# Fitting a helical minibinder to a PemK/MazF toxin

A surface that mixes aromatic rings with charged and polar side chains sets a binder two chemical tasks: it has to shelter the rings from water, and it has to offer partners to the polar groups it covers along the way. The site here is such a surface, formed by loops and strands of a type II toxin-antitoxin system PemK/MazF family toxin from Silvanigrellales. Binding has not been measured, and every structure and outcome below is a computed prediction.

Target sequence: MKQWEIWKMNLDMDMESQTEIQMSEENFDFNYCIIITGQSFLDAFHAPTILPISTNFRESYSVVSIEESKSVGLFCESFIICDQILTVQKDVFIKKIGIVPEHLRSKIQNKIFNYLNE

Starting binder, 66 residues: LRRQYIARFRRVDRAARRVTRKMRRIPMAGPEHSPGEQRALASHRREHRPLIAELRVLGALIEALA

Predicted starting complex, target first:
Amino acid sequence: MKQWEIWKMNLDMDMESQTEIQMSEENFDFNYCIIITGQSFLDAFHAPTILPISTNFRESYSVVSIEESKSVGLFCESFIICDQILTVQKDVFIKKIGIVPEHLRSKIQNKIFNYLNE
Amino acid sequence: LRRQYIARFRRVDRAARRVTRKMRRIPMAGPEHSPGEQRALASHRREHRPLIAELRVLGALIEALA
């Protein structure tokens, strides 16, 4: 597992944590995510922090669009939700499907910073 | 006027979600799709892209009229 990888998550995962209470079942897709945890922390077996990806249209100040491609692994244009910062257990990850393109990484980081620092 | 745009946004969003479900149901037999699966995905993407483009326009109109 590496920073900026795109992973498919368990759709039927019933997270028993209090964090799951804040998520809308129908309005928030947990099918895919990006890994944002820095590599040294992942190598030290920290629980990964992720941003969810919606395959349904989303538009806000905190959303970054990502186009489908071979390297991304998504089947359609999708939407990275940069203000839904989640730390999850490794067992929710099904498989790696791709990696975030280099040109989007700074944009995503800026969206996280702007959300946290205003 | 704004209510008409919201109603159309919802209709187009439902149509886009239907296309997404069709794409999601295409089997993942391995790390890559077969040629037939690739053609089906390409066809669904061709249907999906204009729906997303319309949602962007409608979203902007709804926000401008708020």

The binder meets the target with two helices. Its Phe9, Ile52, Leu55 and Arg56 gather around target Phe57, while its Thr20, Met23 and His48 cover the patch formed by target Phe75 and Cys76. Every edit is made to the binder, and each variant is compared with the parent sequence, meaning the best design so far.

## Arg24 to Asn, Arg45 to Glu, Arg49 to Asn

These edits replace three arginines, and predicted affinity falls sharply. In the parent sequence, Arg24 hydrogen-bonds to target Thr55, while Arg45 and Arg49 form salt bridges with target Glu68. The variant has no reliable pose, but putting an acid where Glu68 had a positive partner plausibly turns attraction into repulsion.

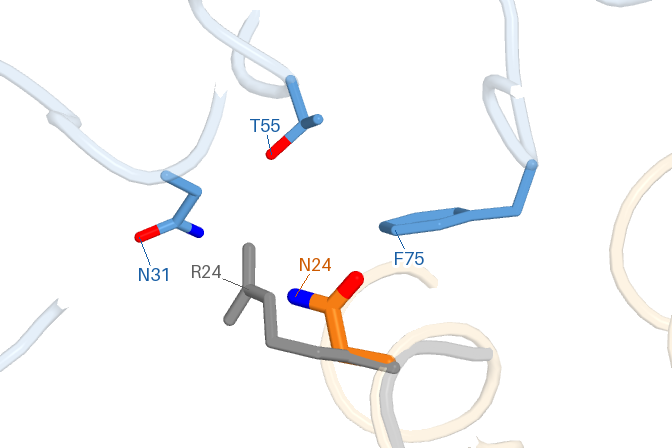
Arg24 to Asn is overlaid on the parent pose, with the old side chain gray, the new one orange, and target Asn31, Thr55 and Phe75 blue. Each close-up shows one of several predicted models, with close polar atoms joined by dashes; the text goes by what most predictions agree on, which may be fewer bonds.

## Asp13 to Val, Arg45 to Ile, Arg56 to Trp

Relative to the parent sequence, modelled binding deteriorates badly. Binder Arg56 normally lies against target Phe57, hydrogen-bonds to Ser65 and pairs with Glu77. Tryptophan cannot supply that charge, nor can isoleucine at position 45. Lost polar contacts are a likely cause, though the variant cannot be placed with confidence.

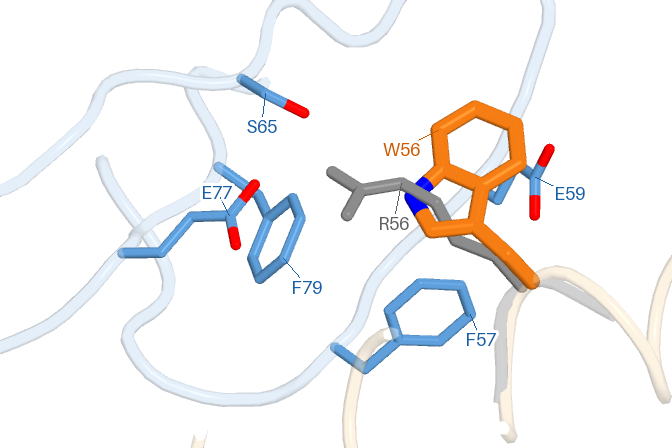
Arg56 to Trp is superimposed on the parent pose beside target Phe57, Ser65 and Glu77.

## Ala7 to Pro, Asp13 to Phe

This variant's predicted affinity comes out far behind that of the parent sequence. Binder Ala7 has no steady target contact and Asp13 only grazes target Phe57, so lost contacts explain little. Proline lacks a backbone NH and may disrupt the first helix, but the pose is uncertain and the phenylalanine could also contribute.

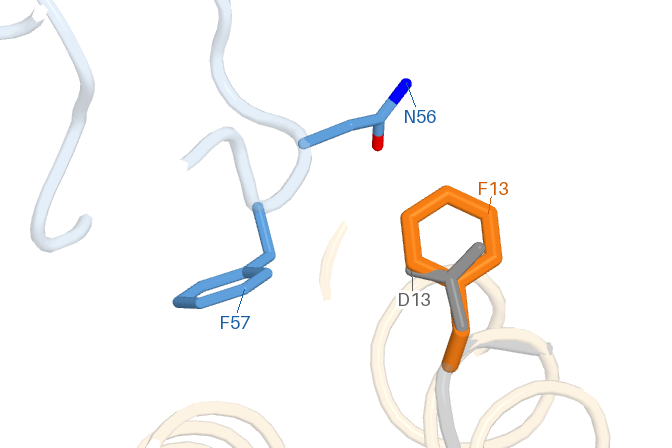
Asp13 to Phe is laid onto the parent pose with target Asn56 and Phe57.

## Arg24 to Glu, Arg45 to Val

With this pair of edits, computed affinity drops steeply. Besides pairing with target Glu68, binder Arg45 donates a hydrogen bond to the backbone of target Phe75. Valine's short hydrocarbon side chain can do neither, and Glu24 reverses the charge beside target Thr55. No dependable pose shows which matters more.

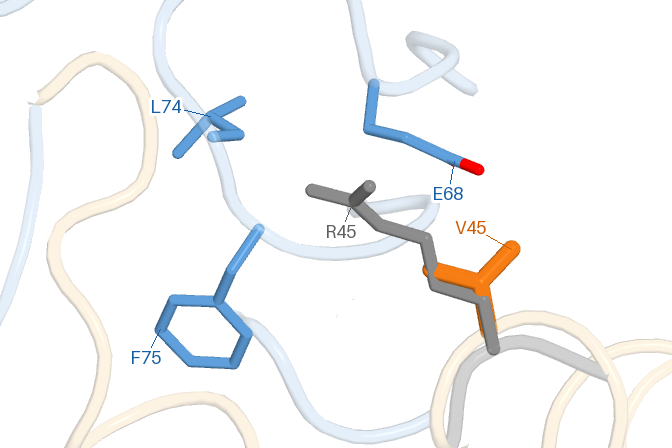
Arg45 to Val is overlaid on the parent pose near target Glu68, Leu74 and Phe75.

## Arg24 to Lys, Arg56 to His

Compared with the parent sequence, predicted binding is much weaker. Lysine keeps the charge near target Thr55 but changes the hydrogen-bonding geometry. Histidine is shorter than arginine and mostly neutral, so it probably serves target Ser65 and Glu77 poorly. The new contacts remain unresolved.

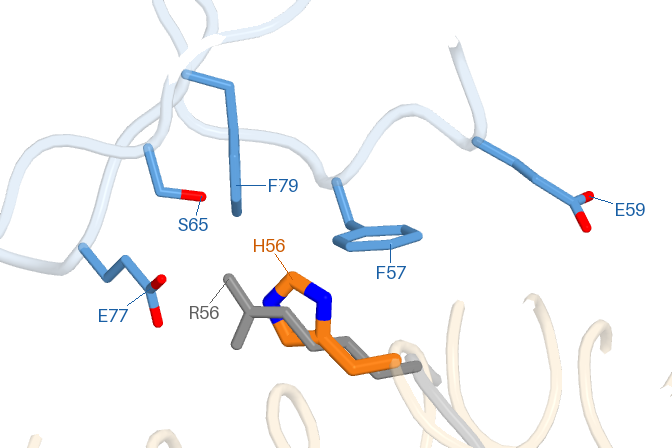
Arg56 to His is shown with target Phe57, Ser65 and Glu77.

## Leu41 to Pro, Arg45 to Lys, Leu55 to Gln

Set against the parent sequence, this variant comes out behind in expected affinity. Binder Leu41 only brushes target Phe75, but a proline there may distort the second helix. Gln55 puts a polar amide where leucine rests on target Phe57. Lys45 preserves the positive charge, yet the combination yields no trustworthy pose.

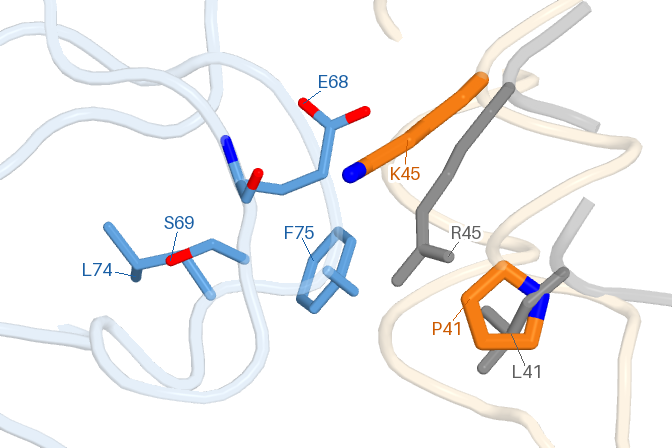
Arg45 to Lys and Leu41 to Pro are superimposed on the parent pose near target Glu68 and Phe75.

## Arg24 to Gln, Leu55 to Val

These edits shorten both side chains, and predicted affinity falls a long way. Valine may not reach target Phe57 as leucine does, and it is less favorable in a helix. Glutamine may lose the hydrogen bond to target Thr55. With the placement uncertain and the edits made together, neither can be singled out.

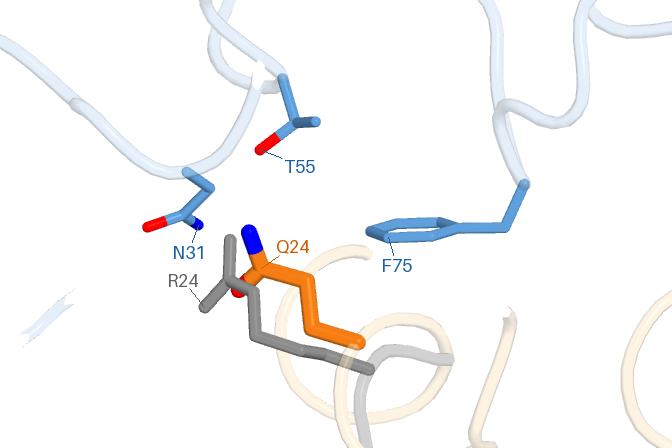
Arg24 to Gln is laid onto the parent pose beside target Asn31, Thr55 and Phe75.

## Arg45 to Gly, Leu55 to Phe

Modelled binding deteriorates greatly relative to the parent sequence. Glycine removes the side chain that engages target Glu68 and Phe75, and it tends to loosen helices. The larger Phe55 might also crowd target Phe57, although there is no firm pose to confirm this.

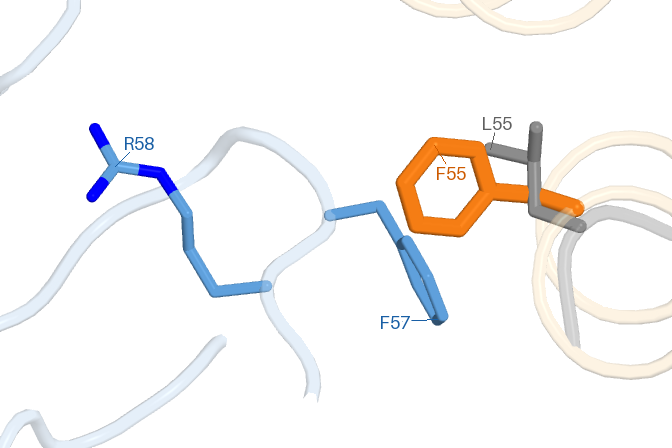
Leu55 to Phe is overlaid on the parent pose with target Phe57 and Arg58.

## Asp13 to Tyr, Arg24 to His, Arg45 to His

The computed affinity of this variant trails far behind that of the parent sequence. The histidines probably lack the reach for the arginines' contacts with target Thr55, Glu68 and Phe75, while tyrosine adds bulk near target Phe57. Where the new side chains settle is unclear.

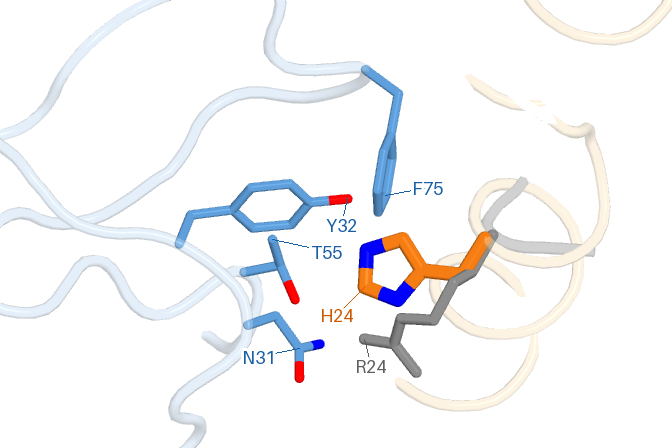
Arg24 to His is superimposed on the parent pose near target Tyr32, Thr55 and Phe75.

## Arg24 to His, Arg45 to Asn, Arg56 to Tyr

When the binder takes these edits, its predicted affinity falls. All the replacements can form hydrogen bonds, but neither Asn45 nor Tyr56 offers a positive charge to target Glu68 or Glu77. That may account for the loss, though no convincing pose emerges.

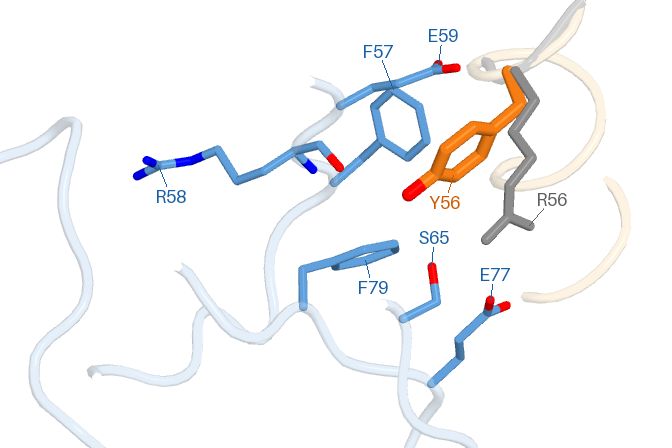
Arg56 to Tyr is laid onto the parent pose beside target Phe57, Ser65 and Glu77.

## Pro27 to Val, Pro31 to Asp

Relative to the parent sequence, predicted binding improves. Neither proline touches the target steadily. Val27 now rests against target Phe75, and Asp31, in the binder's loop, forms a salt bridge with target Lys95. Hydrocarbon suits the ring and an acid suits the lysine, so either edit could help, as could removing a proline from the first helix. Both edits are carried forward.

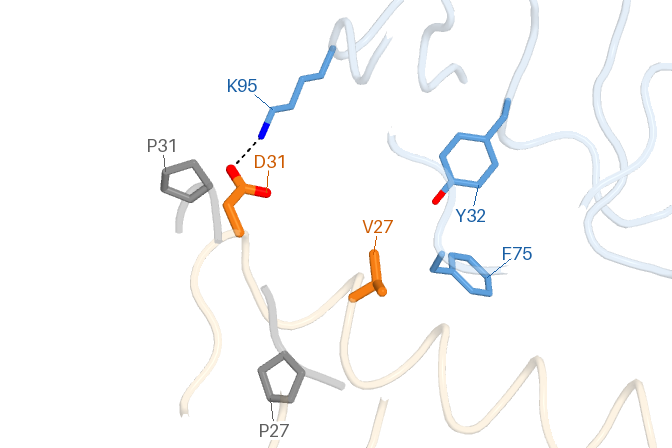
Pro27 to Val and Pro31 to Asp are shown with target Tyr32, Phe75 and Lys95, with the old binder laid onto the new pose.

## Thr20 to Ile, Gly59 to His

These edits enlarge a residue on each helix, and modelled affinity rises. Ile20 keeps threonine's contact with target Phe75 and also reaches Thr55. His59 lies against target Phe57 and Glu59, where glycine has no lasting contact. The added packing seems to outweigh the loss of a contact that binder Arg24 makes with target Phe75 in the parent sequence. Both edits are kept.

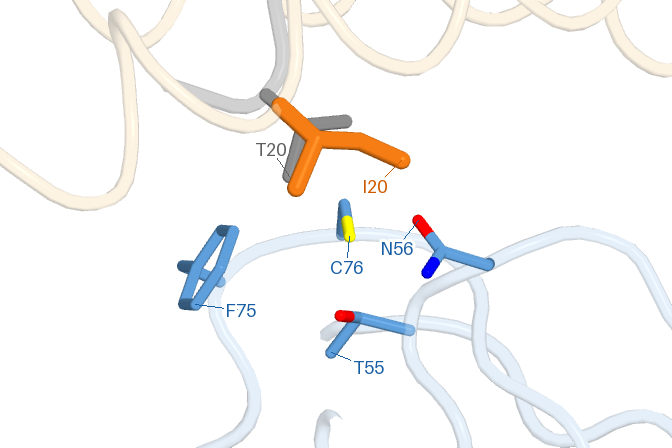
Thr20 to Ile is shown among target Thr55, Asn56, Phe75 and Cys76.

## Asp13 to Phe, Arg45 to Leu

This variant comes out far behind the new parent sequence in predicted affinity. In that parent, Arg45 leans on target Glu68 and hydrogen-bonds to the Phe75 backbone, a bond leucine's side chain cannot make. Phe13 may also fit poorly beside target Phe57. The pose is too uncertain to separate these explanations.

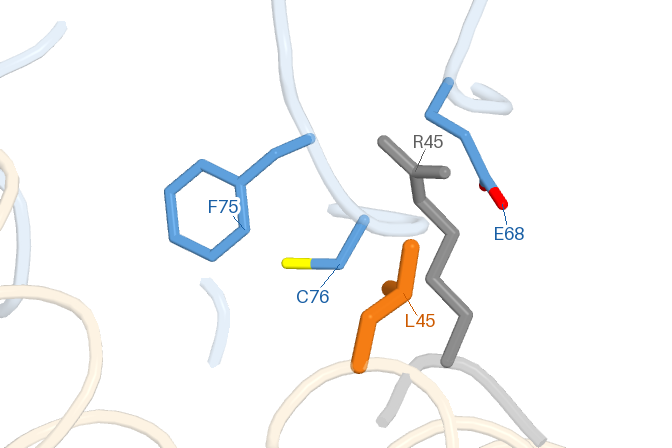
Arg45 to Leu is shown with target Glu68, Phe75 and Cys76.

## Ile20 to Thr, Arg24 to Gln, Met28 to Asp

Compared with the parent sequence, computed binding strengthens. The restored Thr20 trades isoleucine's packing for a hydrogen bond to target Asn56. Gln24 gives up the bond to target Thr55, instead hydrogen-bonding to Tyr32 and lying against Phe75. Asp28 forms a salt bridge with target Lys8, which methionine only skims, and binder Arg17 gains one with target Asp29.

All three edits are carried forward. Gln24 also appears in the much poorer variant with Val55, which suggests that its value depends on the surrounding residues or that valine is the liability there.

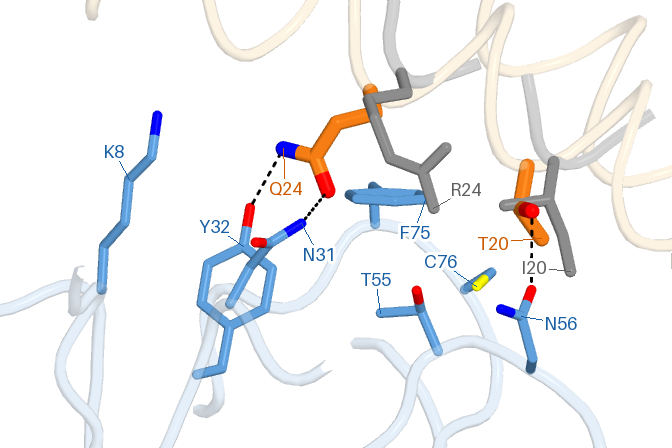
Arg24 to Gln and Ile20 to Thr are shown with target Tyr32, Thr55, Asn56 and Phe75.

## Arg17 to Lys, His59 to Pro

With these edits in place, expected affinity declines. Lys17 still touches target Asn56 and no longer sits close to the like-charged Arg58, but it loses the salt bridge to target Asp29. Pro59 gives up histidine's contacts with target Phe57 and Glu59. New packing between binder Ile52 and target Phe79 apparently does not compensate.

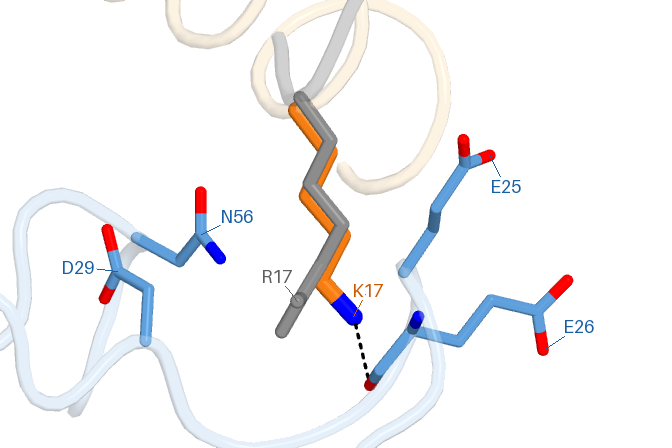
Arg17 to Lys is shown near target Glu25, Glu26, Asp29 and Asn56.

## Gly30 to Ser, Ser43 to Ala, His44 to Tyr

Relative to the parent sequence, predicted binding deteriorates severely. Binder Gly30 sits in the loop, Ser43 and His44 lie in the second helix, and none contacts the target consistently. The variant has no reliable pose, and the contacts do not explain the result.

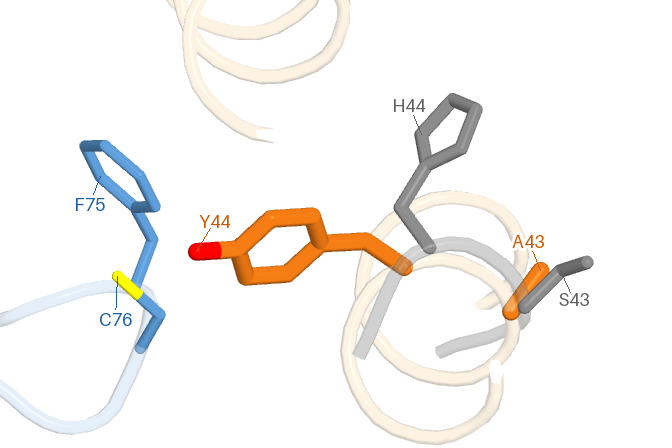
His44 to Tyr and Ser43 to Ala are overlaid on the parent pose with target Phe75 and Cys76.

## What this target wants from a binder

The best design carries Arg24 to Gln, Pro27 to Val, Met28 to Asp, Pro31 to Asp and Gly59 to His. Its interface is modelled with confidence, and its predicted binding is far better than that of the starting binder.

Final sequence: LRRQYIARFRRVDRAARRVTRKMQRIVDAGDEHSPGEQRALASHRREHRPLIAELRVLHALIEALA

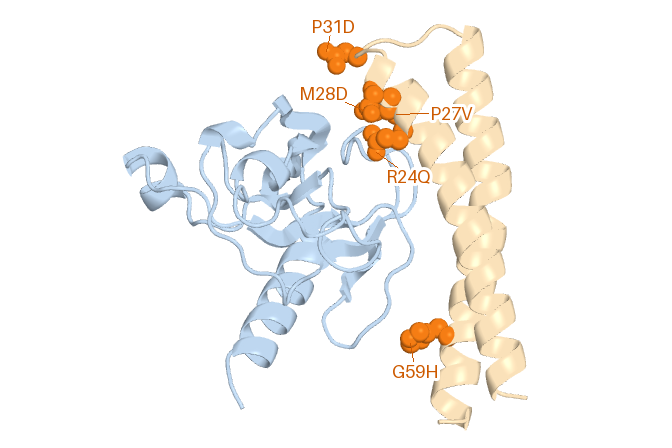
The final complex shows the target in pale blue and the binder in pale orange, with side chains that differ from the start as orange spheres.

The predictions favor close packing around the target's Phe57 and Phe75. Binder Phe9, Ile52, Leu55, Arg56 and His59 surround the former, while Met23, Gln24 and Val27 cover the latter. Binder Met23 and His48 also rest on target Cys76.

Around those rings, they favor charges matched to the local surface. Binder arginines at 17, 49 and 56 pair with target Asp29, Glu68 and Glu77, respectively, and Arg45 reaches the target's Phe75 backbone. Binder aspartates at 28 and 31 meet target Lys8 and Lys95. The binder's neutral Thr20 and Gln24 supply hydrogen bonds to target Asn56 and Tyr32, although isoleucine is also accommodated at 20.

The predictions disfavor variants that replace binder Asp13, Arg45, Leu55 or Arg56, or that introduce proline into a helix. Because every variant combines edits, these preferences are patterns across the series, and no single edit's effect is isolated.